Target, plasmid stabilization system protein ParE from Bacteroidota: MKTKTYSLELSDEAEVDFDKSYEFYSEDSIKVADTFFKQINLGFENIKQNPKSFPIAHNDVRKYVVKKFPFVIYYRIVHAVIQVIAIFHTSRNPEIWNERT

Starting antibody Fv, numbered sequentially along each chain: VH: EVQLVQSGAEVKKPGSSVKVSCKASGGRFRDDAISWVRQAPGQGLEWMGAIFPIFGMPNYAQKFQGRVTITADESTSTAYMELSSLRSEDTAVYYCAREEGTTLALHYWGQGTLVTVSS VL: NFMLTQPHSVSESPGKTVTISCTRSSGSINSEDLQWYQQRPGSAPTTVIYEGNKRPSGVPDRFSGSIDSSSNSASLTISGLKTEDEADYYCQSYDYVIYTMVFGGGTKLTVL

All structures and outcomes here were computed predictions, not laboratory measurements.

## Candidate 1

The starting design received aspartate in place of VH Glu99 and tyrosine in place of VL Glu51. These glutamates had formed salt bridges with target Lys68 and Lys38, respectively. The candidate underperformed the start in silico. It could not be placed reliably on the target; disrupted charge pairing was a plausible cause, but neither replacement could be singled out.

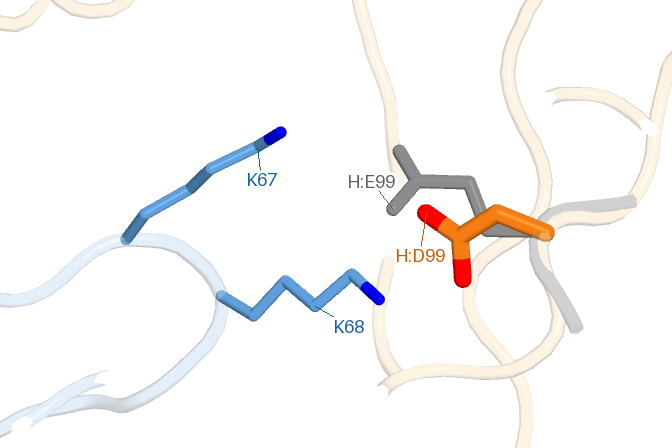
Aspartate (orange) in place of VH Glu99 (gray), overlaid on the earlier pose, with target Lys67 and Lys68 (blue). The close-ups each come from a single predicted structure, whose polar contacts are dashed; the text counts only contacts that most of the models share.

## Candidate 2

Glutamine was tried in place of VH Thr102, which lay against target Asp34 and made a backbone hydrogen bond to target Lys38. The replacement was predicted to be deleterious. The binding geometry became uncertain, leaving no contacts to explain why.

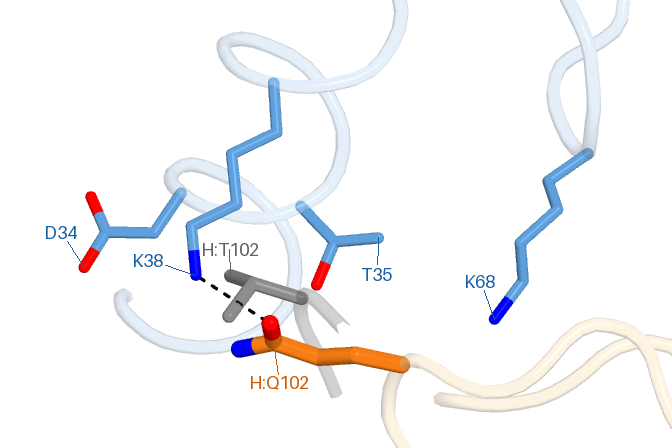
Glutamine in place of VH Thr102, with target Asp34, Thr35, Lys38 and Lys68.

## Candidate 3

Leucine went in place of VH Asp31, a CDR-H1 residue that hydrogen-bonded to target Ser29 and touched target Lys31 and Val32. The result was inferior by the score, so the start remained the current lead. No dependable pose emerged, perhaps because leucine's side chain cannot hydrogen-bond.

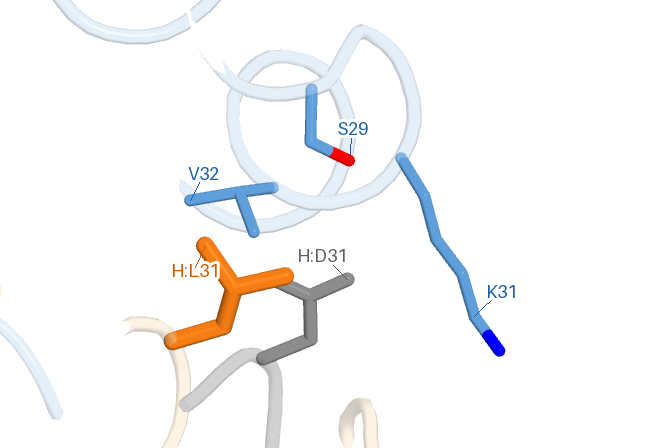
Leucine in place of VH Asp31, with target Ser29, Lys31 and Val32.

## Candidate 4

This candidate had glutamate in place of VL Met101, a CDR-L3 residue without consistent target contact. It outperformed the start in silico by a wide margin and became the current lead. The glutamate formed salt bridges with target Lys67 and Lys68, while Lys67 also paired with VL Asp33 and met VH Leu104. Supplying negative charge to these adjacent lysines probably drove the gain.

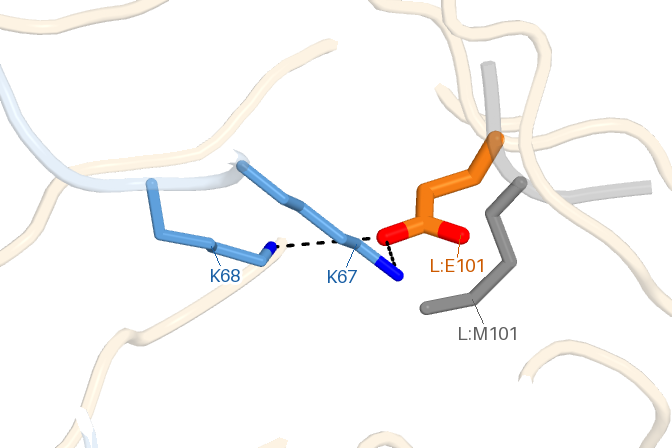
Glutamate in place of VL Met101, with target Lys67 and Lys68.

## Candidate 5

Proline was introduced in place of VH Ala33, which only grazed target Lys68. Predicted to be beneficial, it was carried forward. The proline and VH Leu104 now rested against Lys68, and VH Thr102 gained packing with target Lys38 and a backbone hydrogen bond to target Gln39. The salt bridge from VL Glu51 to Lys38 was lost. The ring may have filled a gap while stiffening CDR-H1.

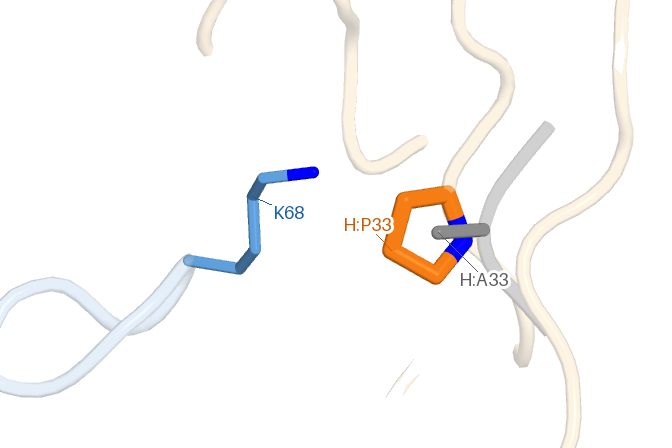
Proline in place of VH Ala33, with target Lys68.

## Candidate 6

Tyrosine stood in place of VH Phe55, whose ring in CDR-H2 contacted target Tyr25, Phe69 and Pro70. By the score, this was inferior to the current lead. Yet tyrosine kept that packing and added a hydrogen bond to Tyr25, and VL Glu51 paired with target Lys38 again. The contacts did not explain the decline, though the longer side chain may have fitted awkwardly.

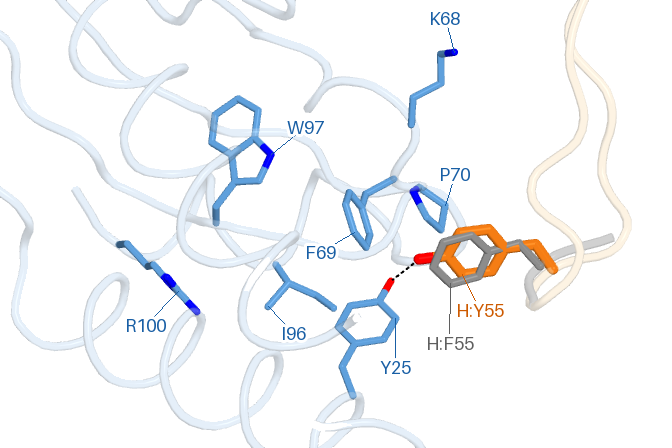
Tyrosine in place of VH Phe55, with target residues including Tyr25, Phe69 and Pro70.

## Candidate 7

Phenylalanine in place of VH Ile54 came with aspartate in place of VH Thr103. The isoleucine had touched target Val32, and the threonine target Lys38. The pair was superior by the score, and both entered the current lead.

VH Phe54 spanned target Tyr25, Asp28 and Val32, whereas VH Asp103 only brushed target Gln39. VH Met57 gained contact with target Lys68 and Phe69, VL Glu51 regained its bridge to target Lys38, and VH Asp31 no longer sat near the like charge of target Asp28. Broader aromatic packing may have helped, but neither replacement was tested alone.

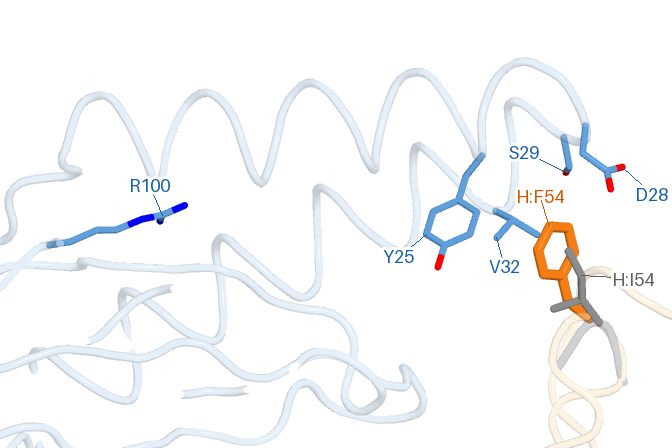
Phenylalanine in place of VH Ile54, with target residues including Tyr25, Asp28 and Val32.

## Candidate 8

The replacements were leucine in place of VH Phe55, which lay against target Tyr25, Phe69 and Pro70, and glutamine in place of VH Glu99, which bridged to target Lys68. Together they underperformed severely in silico. Leucine lost Tyr25, glutamine scarcely reached Lys68, and VH Met57 lost that lysine too. Reduced packing, the missing charge or both could have been responsible.

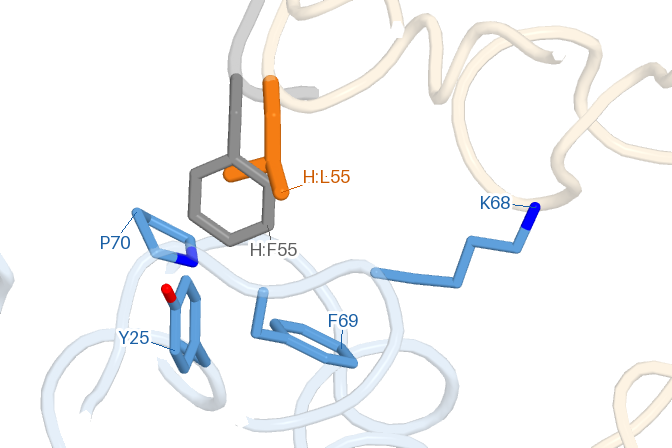
Leucine in place of VH Phe55, with target Tyr25, Lys68, Phe69 and Pro70.

## Candidate 9

Lysine was put in place of VH Asp32, a salt-bridge partner of target Lys31. This was predicted to be strongly deleterious. The complex could not be modelled with confidence, probably because the charge reversal turned attraction into repulsion.

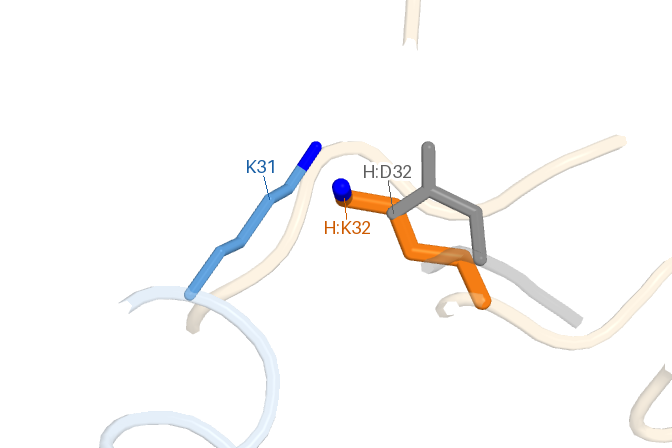
Lysine in place of VH Asp32, overlaid on the earlier pose, with target Lys31.

## Candidate 10

Serine went in place of VH Thr102, which by then touched target Asp34, Thr35 and Lys38 and made a backbone hydrogen bond to target Gln39. The replacement was predicted to be neutral and was not kept. Serine gave up only Asp34, while VH Met57 lost target Lys68. Threonine's methyl group apparently contributed little.

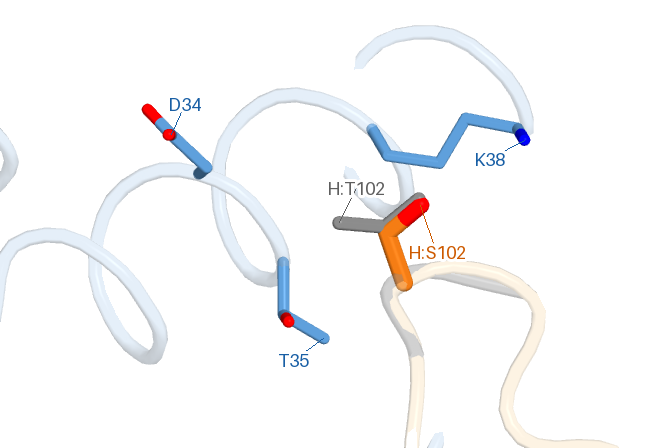
Serine in place of VH Thr102, with target Asp34, Thr35 and Lys38.

## Candidate 11

Alanine in place of VH Met57 accompanied serine in place of VH Thr102. The methionine had contacted target Lys68, Phe69 and Pro70, and the threonine target Asp34, Thr35, Lys38 and Gln39. The candidate roughly matched the current lead in silico, and the lead stood. Serine behaved as before and alanine made no lasting contact, suggesting that methionine's packing was dispensable.

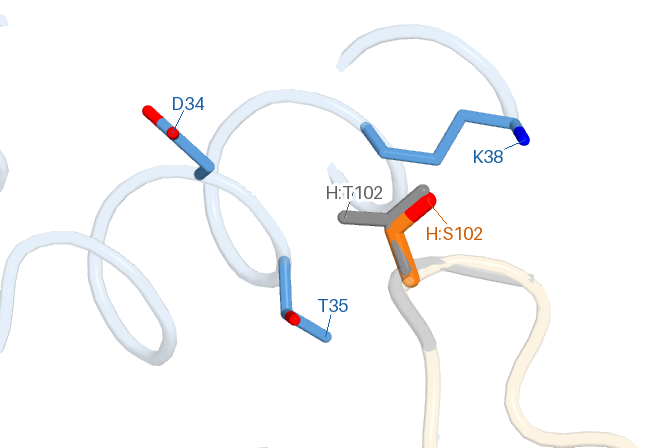
Serine in place of VH Thr102, shown with target Asp34, Thr35 and Lys38.

## Candidate 12

This candidate combined threonine in place of VL Asn30, which hydrogen-bonded to target Asn46, with isoleucine in place of VL Tyr94, which rested against target Lys67. It was far inferior by the score.

Threonine lost the hydrogen bond and merely skimmed target Gln49, while isoleucine still met Lys67. VH Glu100 lost a salt bridge to target Lys31, and VH Thr102 lost its contacts with target Thr35 and Gln39. Hydrogen bonds involving backbone appeared from VH Gly101, VH Thr102 and VL Tyr99 to target Thr35, Lys38 and Val65, respectively. Either replacement, or both, may have unsettled the interface as far as CDR-H3.

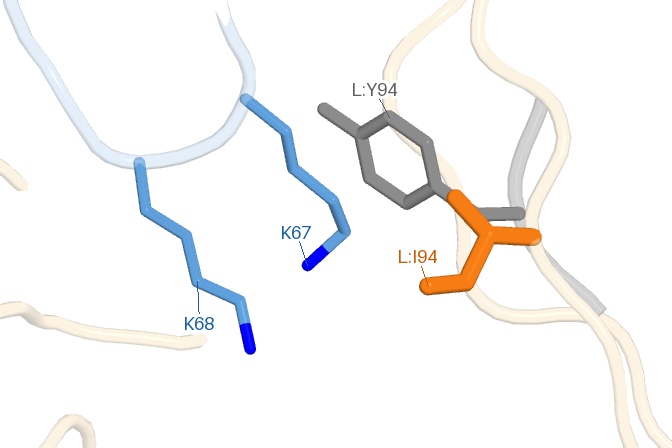
Isoleucine in place of VL Tyr94, with target Lys67 and Lys68.

## Candidate 13

Alanine was tried in place of VL Ser28, which made glancing contact with target Asn50. The candidate was about level by the score and was not adopted. Alanine touched Asn50 just as lightly, so the hydroxyl seemed unimportant.

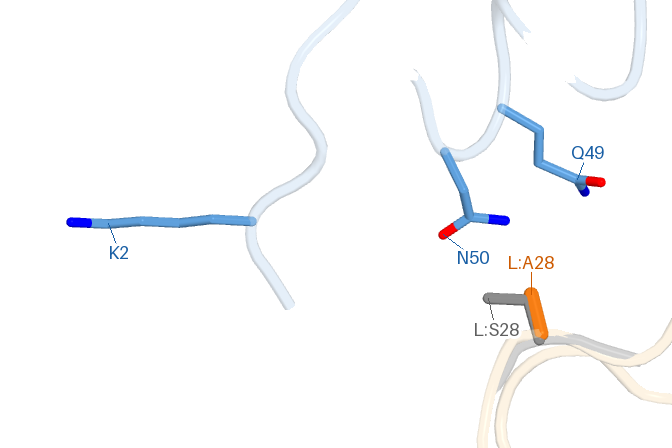
Alanine in place of VL Ser28, with target Lys2, Gln49 and Asn50.

## Candidate 14

Histidine was introduced in place of VH Phe55, the ring against target Tyr25, Phe69 and Pro70. The predicted effect was neutral, leaving the current lead unchanged. Histidine retained the packing and hydrogen-bonded to Tyr25, although VH Asp31 approached the like charge of target Asp28 and VH Met57 lost target Lys68. An aromatic side chain no longer than phenylalanine appeared to suit this spot.

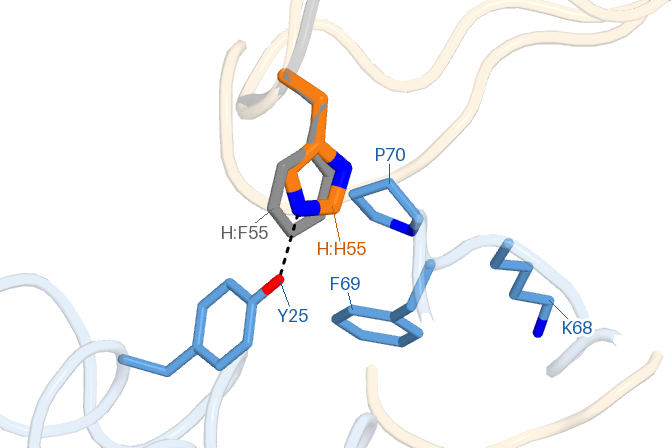
Histidine in place of VH Phe55, with target Tyr25, Lys68, Phe69 and Pro70.

## Candidate 15

Serine stood in place of VH Arg28, which formed a salt bridge with target Asp28 and hydrogen-bonded to its backbone. In silico the candidate performed on a par with the current lead, which was retained. Serine had no persistent contact, and VH Met57 lost target Lys68. VH Arg30 also paired with target Asp28, possibly making the replaced arginine redundant.

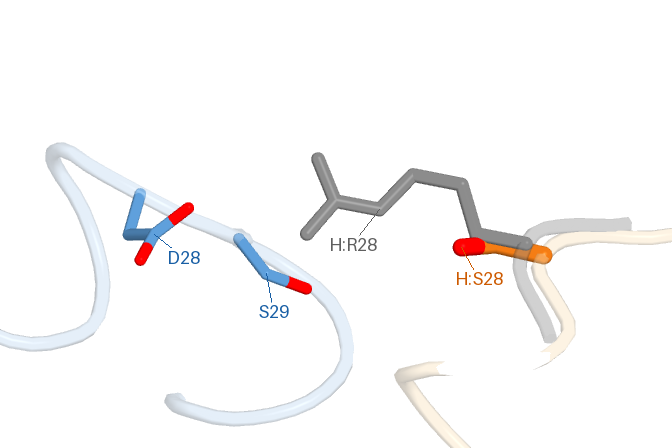
Serine in place of VH Arg28, with target Asp28 and Ser29.

## Candidate 16

Tyrosine went in place of VH Thr102, which met the target helix at Asp34, Thr35, Lys38 and Gln39. Predicted to be neutral, it was not carried forward. Tyrosine preserved those contacts and reached target Lys31, while VH Met57 lost target Lys68. Since both serine and tyrosine were tolerated, size seemed an unlikely explanation for glutamine's result in the starting design.

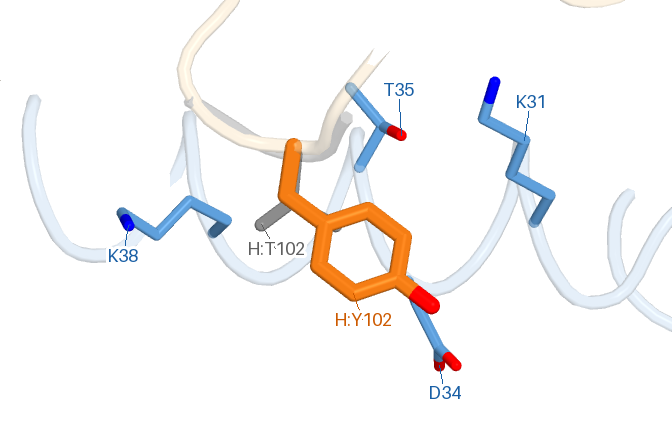
Tyrosine in place of VH Thr102, with target Lys31, Asp34, Thr35 and Lys38.

## Candidate 17

Phenylalanine was put in place of VH Met57, which lay against target Lys68, Phe69 and Pro70. The candidate was comparable by the score and did not displace the current lead. The ring found no stable contact, again suggesting that this position contributed little.

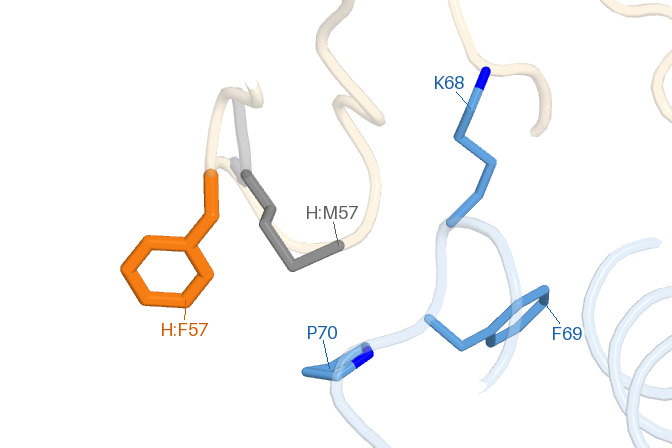
Phenylalanine in place of VH Met57, with target Lys68, Phe69 and Pro70.

## Candidate 18

This candidate had serine in place of VH Asp31, which hydrogen-bonded to target Ser29 and touched target Val32. It underperformed the current lead sharply in silico. No reliable binding mode was found. With leucine also disfavored, the position probably needed the carboxylate, for its hydrogen bond or its charge near target Lys31.

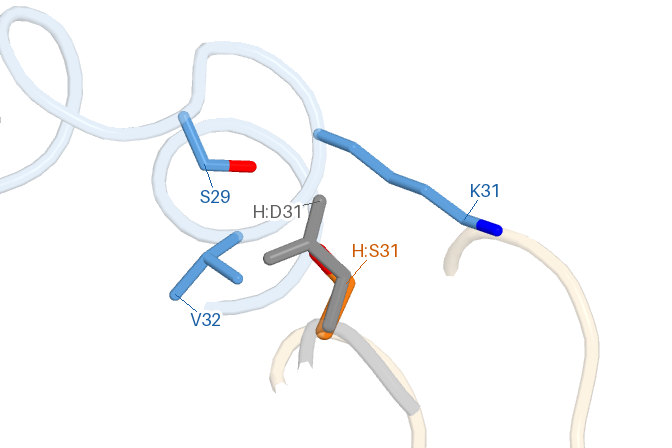
Serine in place of VH Asp31, overlaid on the earlier pose, with target Ser29, Lys31 and Val32.

## What the predictions favored

The best design overall was candidate 7, far superior to the start by the score. It carried VH Pro33, VH Phe54, VH Asp103 and VL Glu101.

Final sequence: VH: EVQLVQSGAEVKKPGSSVKVSCKASGGRFRDDPISWVRQAPGQGLEWMGAIFPFFGMPNYAQKFQGRVTITADESTSTAYMELSSLRSEDTAVYYCAREEGTDLALHYWGQGTLVTVSS VL: NFMLTQPHSVSESPGKTVTISCTRSSGSINSEDLQWYQQRPGSAPTTVIYEGNKRPSGVPDRFSGSIDSSSNSASLTISGLKTEDEADYYCQSYDYVIYTEVFGGGTKLTVL

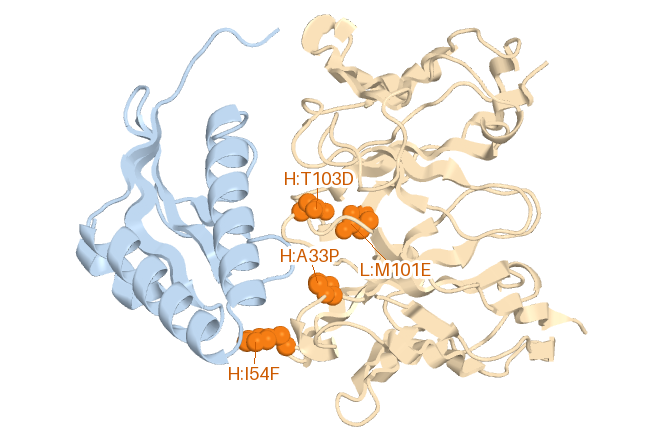
The final complex, with the target pale blue, the binder pale orange and side chains that differ from the start as orange spheres.

The predictions favored acidic side chains facing the target's lysines: VL Glu101, supported by VL Asp33 and VH Glu99, at target Lys67 and Lys68, and VH Asp31 and Asp32 around target Ser29 and Lys31. They also favored proline at VH 33 and phenylalanine or histidine at VH 55, against target Tyr25, Phe69 and Pro70. Support for VH Phe54 with VH Asp103, and for keeping VH Glu99, VL Asn30 and VL Tyr94, came only from paired replacements.

VH 28, VH 57 and VL 28 tolerated the replacements tried, and VH 102 accepted serine or tyrosine. The predictions argued against removing the carboxylate at VH 31, reversing the charge at VH 32, and using tyrosine at VH 55 or, at least in the starting design, glutamine at VH 102.